The target is a DUF2795 domain-containing protein from a Chloroflexota bacterium.

Target sequence: MRLALPPGMQELDQSAVASQFVKDLVYPVAKADVLREAGEAKLADEIVASLQRLPERTFEDAADLTQALNDTA

Starting antibody Fv, with heavy (HC) and light (LC) chains each numbered sequentially: VH: QVQLQESGPGLVKPSETLSLTCTVSGGSISGHQWSWIRQPPGKGLEWIGYISASGRTGYNPSLKSRVTISVDTAKNQFSLNLNSVTAADTAVYYCARWPLGYDSEKNTPSASHVWGQGTPVTVSS VL: DIVMTQSPLSLPVTPGEPASMSCRSSQSVVDLNGVTFLDWYLQKPGQSPQLLIYLASRRASGVSDRFSGSGSGTNFTLKISRVEAEDVGVYYCMQDLEKPYTFGPGTKVDIK

The predicted pose of the binder on its target:
Amino acid sequence: MRLALPPGMQELDQSAVASQFVKDLVYPVAKADVLREAGEAKLADEIVASLQRLPERTFEDAADLTQALNDTA
Amino acid sequence: QVQLQESGPGLVKPSETLSLTCTVSGGSISGHQWSWIRQPPGKGLEWIGYISASGRTGYNPSLKSRVTISVDTAKNQFSLNLNSVTAADTAVYYCARWPLGYDSEKNTPSASHVWGQGTPVTVSS
Amino acid sequence: DIVMTQSPLSLPVTPGEPASMSCRSSQSVVDLNGVTFLDWYLQKPGQSPQLLIYLASRRASGVSDRFSGSGSGTNFTLKISRVEAEDVGVYYCMQDLEKPYTFGPGTKVDIK
């Protein structure tokens, strides 16, 4: 998964934030609910932008969502 | 300085429901996920489950048929109900802020986990 | 469930000397992005657990640089470069990659 990173942040640190968000969701989860949870978690704008590019579907588990994010990068 | 404090009865009779509340102060319950963890006497730690501020929950499968975690954002509280308790449910119960979040001021993952002080619960006739 | 194991379960230590303990997981705690979801906690006598190490190797805020975590995949080590009296307690590793999140049984550190 490759997300846009803020200046000065290590790539692994950005991946850790995104990874933590994805692993903690309750599955199955629709894109709309992913975006709502991201807003509640106050994720960085770059991470939210990546989530907004997801296809409009329901994701069955963390691996499914992660693959979808990687496919849209 | 977010602080968490568990409250509820310290003694519960077998077959009844254990109900605990965690009060969050010094910060908002919104924007975070909140967990319950327990520790039987002389034993290790067991994750019970978590709730997001939007009300989505995840539970330990070993407990999921008996457990409900809920959130009251207006009171800045979240709660645990554990039904049909037995002596095996005797433990110290902790509430905690979980998981890691993003610290926008430091531009890093936030690893400041916050735990309550714990509240002992005994299940006994 | 990911089963976490720790060794030794009891670790007598002498102040001023190094100490080391292990944690193993029954399956990888590394996600698809290479992030290792392995934490270390210290529970001092009569206290709540406190976070020492997160993401396998990062020290939590305020934690002494005497503590270091290492490892990846399924095998992890916590080291204390010079043990102090206040280090007494039970050290737990924990994975939070997959639900249910699970703790190891703990390594009890006591002064000899």

All structures and binding effects here are computed and have yet to be confirmed by experiment.

Round 1 puts glutamate in place of LC Asp31 and arginine in place of LC Asn33, and the design is predicted to bind more weakly. Both original residues hydrogen-bond to Ser19 on a target helix. Arginine keeps that bond and adds one to target Ser15, but the longer glutamate only rests against Ser19, and LC Asp96 loses its salt bridge to target Lys23. The starting design remains the parent.

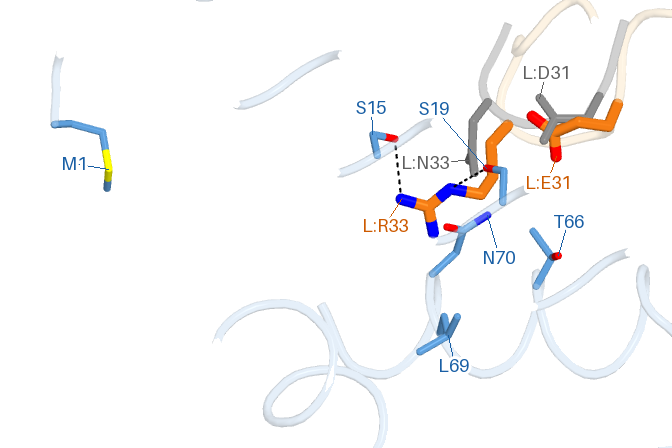
Glutamate at LC 31 and arginine at LC 33 near target Ser15, Ser19 and Thr66, with old side chains gray, new ones orange and target residues blue. These views use one predicted model apiece and draw its polar contacts as dashes; the discussion ignores those that don't recur across predictions.

In round 2, serine in place of HC Thr108 is predicted to boost binding greatly. This CDR-H3 threonine has no lasting target contact, and serine only brushes target Asp13 and Val17. Elsewhere, HC Gln33 gains a hydrogen bond to target Asp24, and the HC Ala53 backbone gains one to target Glu37. Removing a methyl group may let the loops settle better. This design becomes the parent.

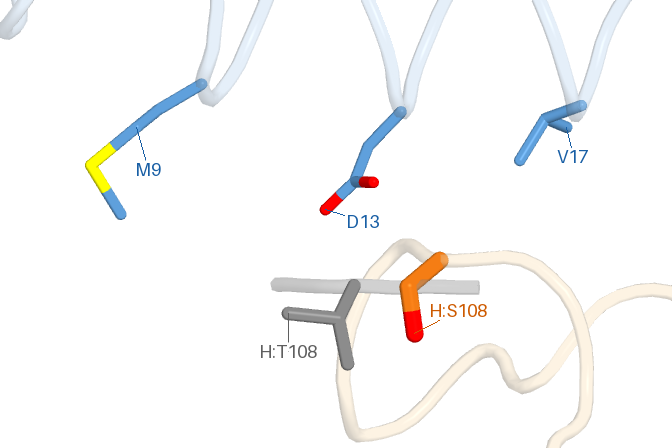
Serine at HC 108 beside target Asp13 and Val17.

Round 3 tries asparagine in place of HC Gln33, which is expected to reduce affinity. The CDR-H1 glutamine lies against target Asp24 and hydrogen-bonds to it. Asparagine offers the same amide but hardly reaches the aspartate, probably because it is one carbon shorter. Glutamine stays.

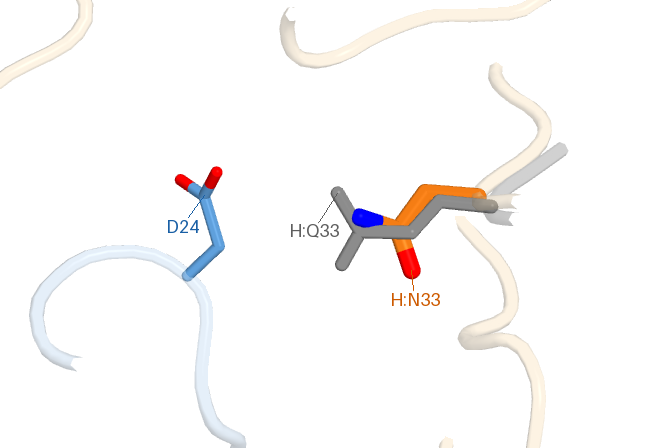
Asparagine at HC 33 with target Asp24.

Round 4 combines isoleucine in place of HC Ala53 with tryptophan in place of LC Phe37, and is predicted to destabilize the complex substantially. Isoleucine extends alanine's contact with target Glu40 to Ala41 but lacks the backbone hydrogen bond to Glu37. Tryptophan covers target Ser19, Gln20 and Lys23, as phenylalanine does. The two effects cannot be separated here, and neither mutation is kept.

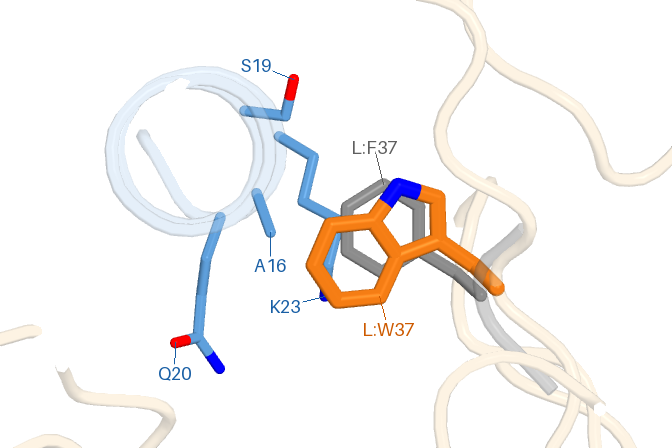
Tryptophan at LC 37 beside target Ser19, Gln20 and Lys23.

With tyrosine in place of HC Ser104 and tryptophan in place of LC Phe37, the round 5 design is predicted to bind much more weakly. Serine grazes target Lys42, whereas tyrosine lies against Ala41 and Leu43 in the same stretch. Tryptophan finds no new partner, and HC hydrogen bonds to target Asp24 and Glu37 disappear. The parent stands.

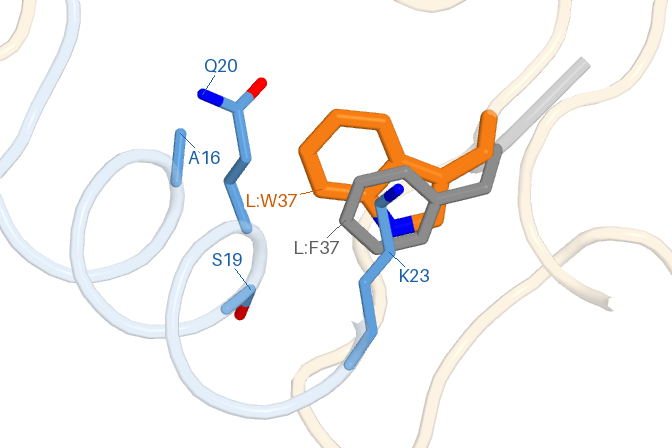
Tryptophan at LC 37 facing target Ala16, Ser19, Gln20 and Lys23.

Lysine in place of HC Pro99, in round 6, is predicted to be strongly deleterious. Proline sits against target Asp24, but lysine forms no salt bridge there and only skims target Gln20. The rigid proline ring may help shape CDR-H3, so a flexible chain would be a poor substitute. Proline is retained.

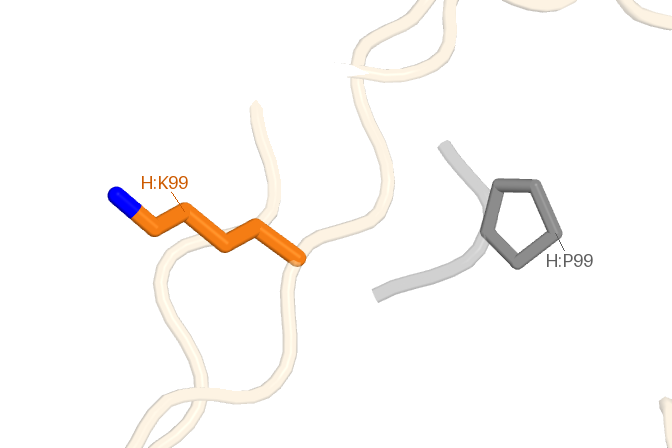
Lysine at HC 99, with the old binder overlaid on the new pose and no target residue close enough to draw.

Round 7 tests tryptophan in place of LC Phe37 alone, and it is predicted to diminish binding sharply. Both rings meet target Ser19, Gln20 and Lys23, but HC Ser52 and Ala53 lose their hydrogen bonds to target Glu37. The larger ring may nudge the target away from CDR-H2. This mutation could by itself account for the losses in rounds 4 and 5, and it is discarded.

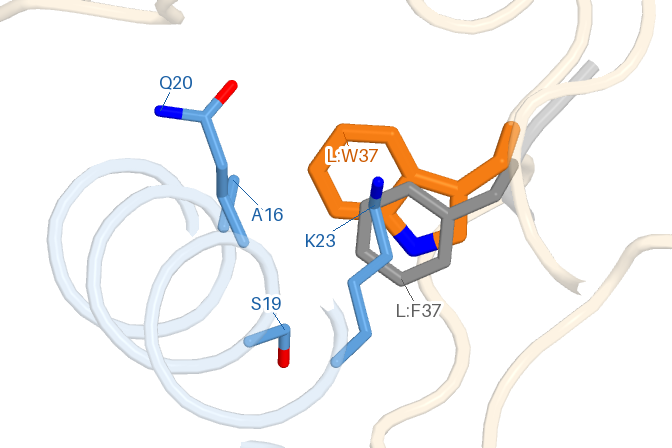
Tryptophan at LC 37 along target Ser19, Gln20 and Lys23.

Round 8 introduces arginine in place of HC Gly31 and glutamine in place of HC Tyr102, a pair expected to reduce affinity greatly. Arginine, like glycine, makes only glancing contact around target Glu40. Tyrosine lies against target Val17, Lys42 and Leu43 and hydrogen-bonds to the Ala44 backbone, while glutamine keeps just a trace of the Val17 contact. The binder also shifts on the target, and the parent is unchanged.

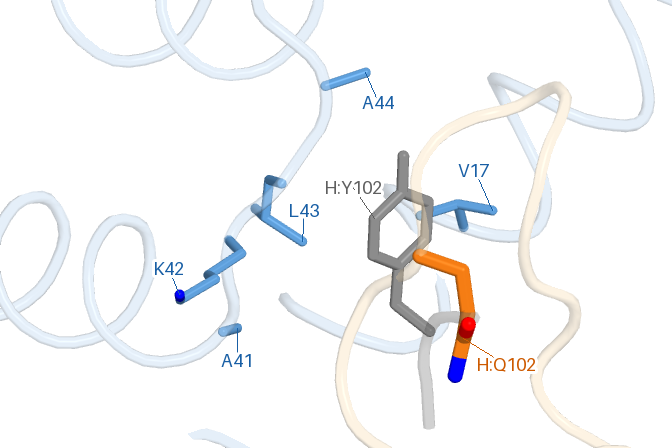
Glutamine at HC 102 with target Val17, Lys42, Leu43 and Ala44.

For round 9, arginine in place of HC Tyr102 and lysine in place of HC Ser104 are predicted to destabilize the complex markedly. Arginine only grazes target Val17, Ala41 and Leu43, and the bond to Ala44 is gone. Lysine, like serine, hardly meets target Lys42. Positive charge seems ill suited to a largely nonpolar patch that already carries a lysine. Both are dropped.

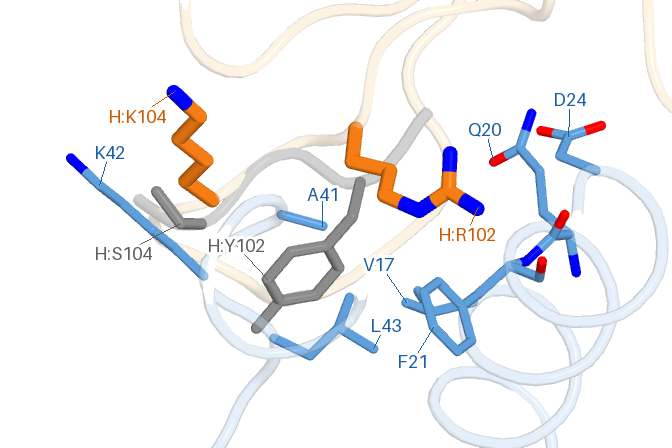
Arginine at HC 102 and lysine at HC 104 near target Val17, Ala41, Lys42 and Leu43.

Round 10 has aspartate in place of HC Ser54 and glycine in place of LC Asp96, and is predicted to bind far more weakly. Aspartate gains a salt bridge to target Arg36, but replaces serine's hydrogen bonds to target Glu37 with a close approach of like charges. Glycine keeps the backbone bond to target Lys23 and forfeits the salt bridge. Either could be costly, and the parent is kept.

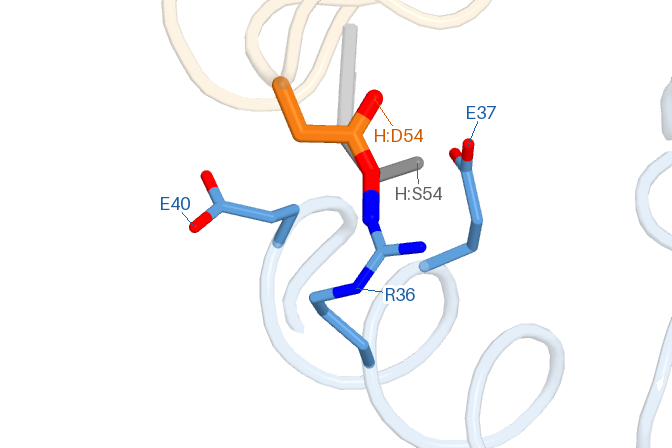
Aspartate at HC 54 among target Arg36, Glu37 and Glu40.

In round 11, lysine in place of HC Ser54 and isoleucine in place of HC Tyr102 are predicted to diminish binding heavily. Lysine pairs with target Glu40 but sits near the like-charged Arg36 and loses the bonds to Glu37. On this mixed-charge helix, either sign apparently meets a repelling neighbor. Isoleucine still touches target Val17 and Leu43 but has no hydroxyl to offer Ala44. Neither goes forward.

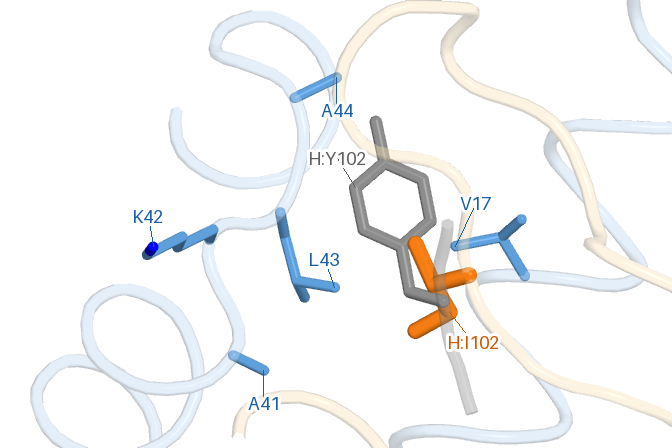
Isoleucine at HC 102 with target Val17, Leu43 and Ala44.

Serine in place of HC Gly31 and leucine in place of HC Pro109 make up round 12, which is predicted to be highly deleterious. Serine loses glycine's faint contact with target Glu40 and Ala41. Leucine keeps proline's contact with target Val17 but trades Asp13 for Ala16, and CDR-H2 bonds to target Glu37 vanish. Both original residues have distinctive backbone preferences that the loops may rely on, and both stay.

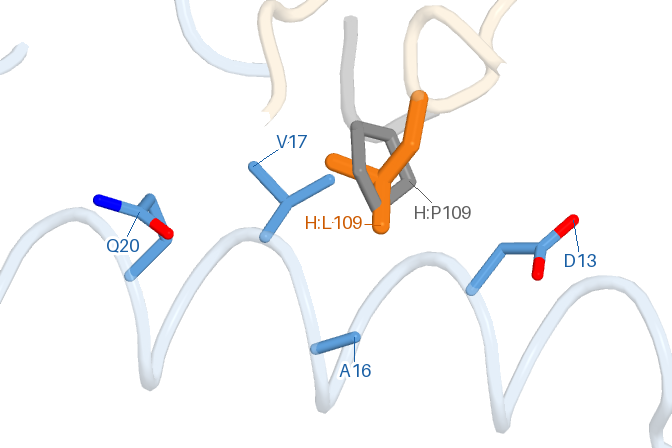
Leucine at HC 109 near target Asp13, Ala16 and Val17.

Round 13, with lysine in place of HC Ala53, is expected to reduce affinity considerably. Lysine lies against target Glu40 and Ala41 without forming a salt bridge, and the backbone bond to Glu37 is lost. HC Pro99 also leaves target Asp24. An unpaired charge at the interface may contribute to the penalty. The parent remains.

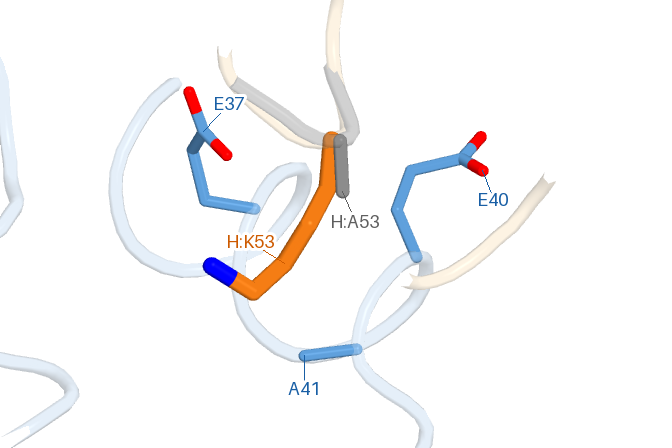
Lysine at HC 53 beside target Glu37, Glu40 and Ala41.

Round 14 uses glycine in place of HC Tyr50 and arginine in place of LC Asp31, and is predicted to destabilize the complex severely. Tyrosine's hydrogen bond to the target Asp24 backbone and its contact with Val26 are lost, as is aspartate's bond to target Ser19. The binder adopts a different pose, with glycine grazing target Ala73 and arginine against target Gln52. Removing an anchor from each chain may be why, and the design is set aside.

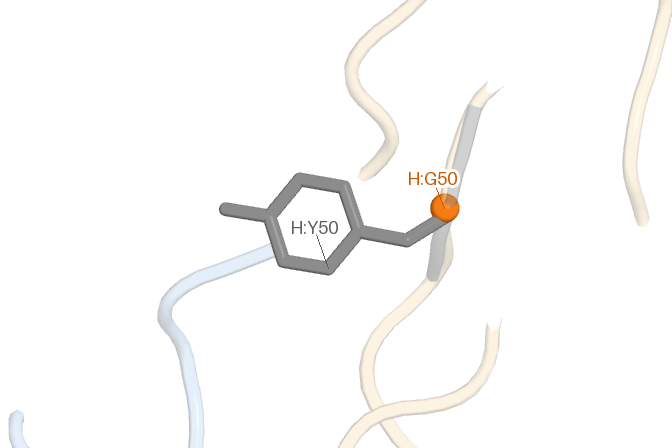
Glycine at HC 50, with the old binder overlaid on the new pose and no target residue within drawing range.

Given isoleucine in place of HC Tyr102 and proline in place of HC Ser108, the round 15 design is predicted to bind much more weakly. Of tyrosine's contacts, isoleucine retains only a light touch on target Val17. Proline loses serine's slight contact with target Asp13 and Val17, and may constrain CDR-H3 unfavorably. The parent holds.

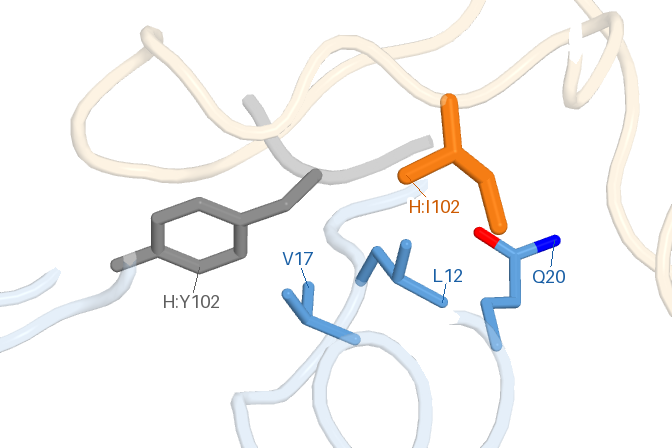
Isoleucine at HC 102 with target Leu12, Val17 and Gln20, the old binder overlaid on the new pose.

Round 16 brings isoleucine in place of HC Ala53 and phenylalanine in place of HC Trp98, and is predicted to enhance affinity. Isoleucine keeps the backbone bond to target Glu37 this time and spreads across Glu37, Glu40 and Ala41, plausibly adding nonpolar contact. Neither ring at HC 98 touches the target consistently, so any effect there is presumably indirect. The gain belongs to the pair, and this design becomes the parent.

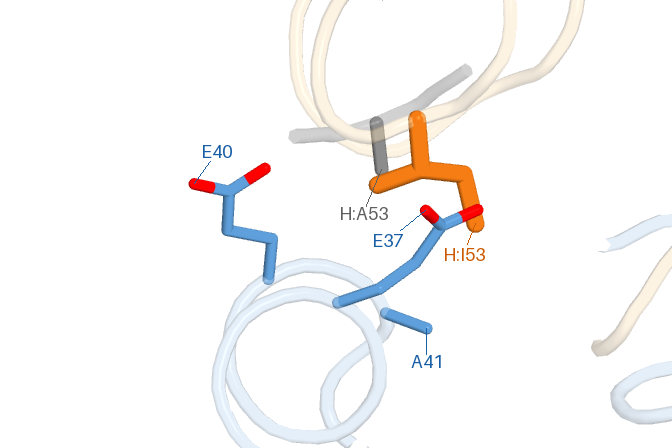
Isoleucine at HC 53 against target Glu37, Glu40 and Ala41.

Round 17 places lysine in place of HC Pro99 on this parent, and it is predicted to be deleterious. Contact with target Asp24 again gives way to a faint touch on Gln20. HC Ile53 loses its hold on target Glu37 and HC Tyr102 leaves target Val17, consistent with proline supporting the loop. Proline stays.

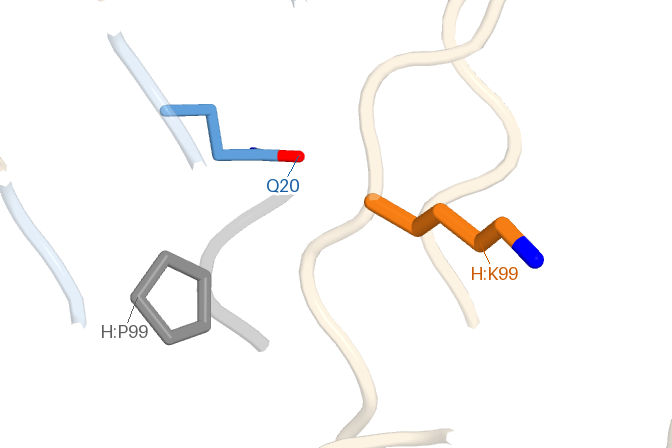
Lysine at HC 99 near target Gln20, with the old binder overlaid on the new pose.

In round 18, glycine in place of HC Asn107 and tryptophan in place of LC Phe37 are predicted to diminish binding greatly. Glycine loses asparagine's backbone hydrogen bond to target Gln14, perhaps by loosening the loop. Tryptophan meets the same target residues as phenylalanine, while HC Ile53 parts from target Glu37. Neither is adopted.

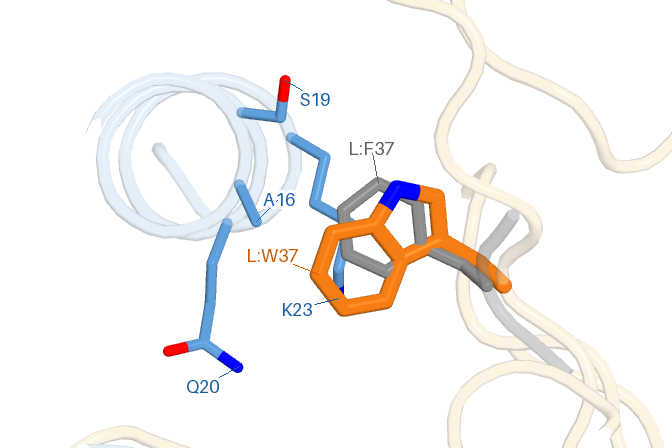
Tryptophan at LC 37 next to target Ala16, Ser19, Gln20 and Lys23.

The best design is that of round 16, carrying HC Ile53, Phe98 and Ser108. It has a confidently modelled interface and is predicted to bind far more tightly than the starting antibody.

Final sequence: VH: QVQLQESGPGLVKPSETLSLTCTVSGGSISGHQWSWIRQPPGKGLEWIGYISISGRTGYNPSLKSRVTISVDTAKNQFSLNLNSVTAADTAVYYCARFPLGYDSEKNSPSASHVWGQGTPVTVSS VL: DIVMTQSPLSLPVTPGEPASMSCRSSQSVVDLNGVTFLDWYLQKPGQSPQLLIYLASRRASGVSDRFSGSGSGTNFTLKISRVEAEDVGVYYCMQDLEKPYTFGPGTKVDIK

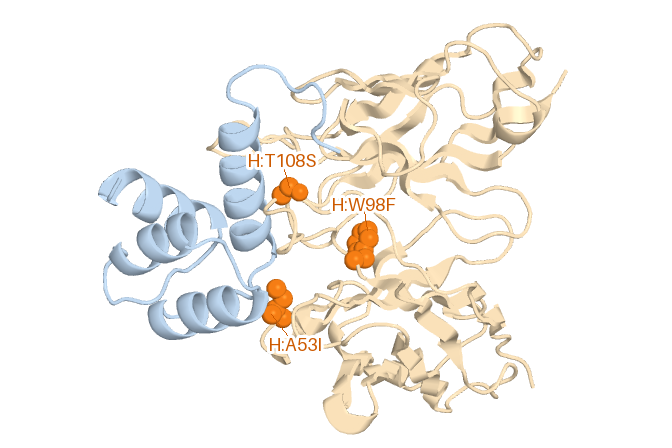
The final complex, with the target pale blue, the binder pale orange and the changed side chains as orange spheres.

Along the target helix from Asp13 to Asp24, the predictions favor closely fitted side chains: phenylalanine rather than tryptophan at LC 37, short hydrogen-bonding residues at LC 31 and 33 for target Ser19, and aspartate at LC 96 for target Lys23. Target Asp24 is held by HC Gln33, Tyr50 and Pro99 and by LC Tyr101. In CDR-H3, they favor a small serine at 108, proline at 109, and a tyrosine at 102 that spans target Val17 and Leu43 and bonds to the Ala44 backbone, although Tyr102 and Pro109 are only ever changed alongside another residue.

Around target Glu37, the predictions favor uncharged residues, with serine at HC 54 and isoleucine at HC 53, the latter in company with HC Phe98. Salt bridges from LC Arg58 to target Asp13 and from HC Arg56 to target Asp33 also support the modelled interface, but go untested. The predictions argue against new charges at HC 53, 54, 99 or 102, a shorter amide at HC 33, and added bulk at LC 37.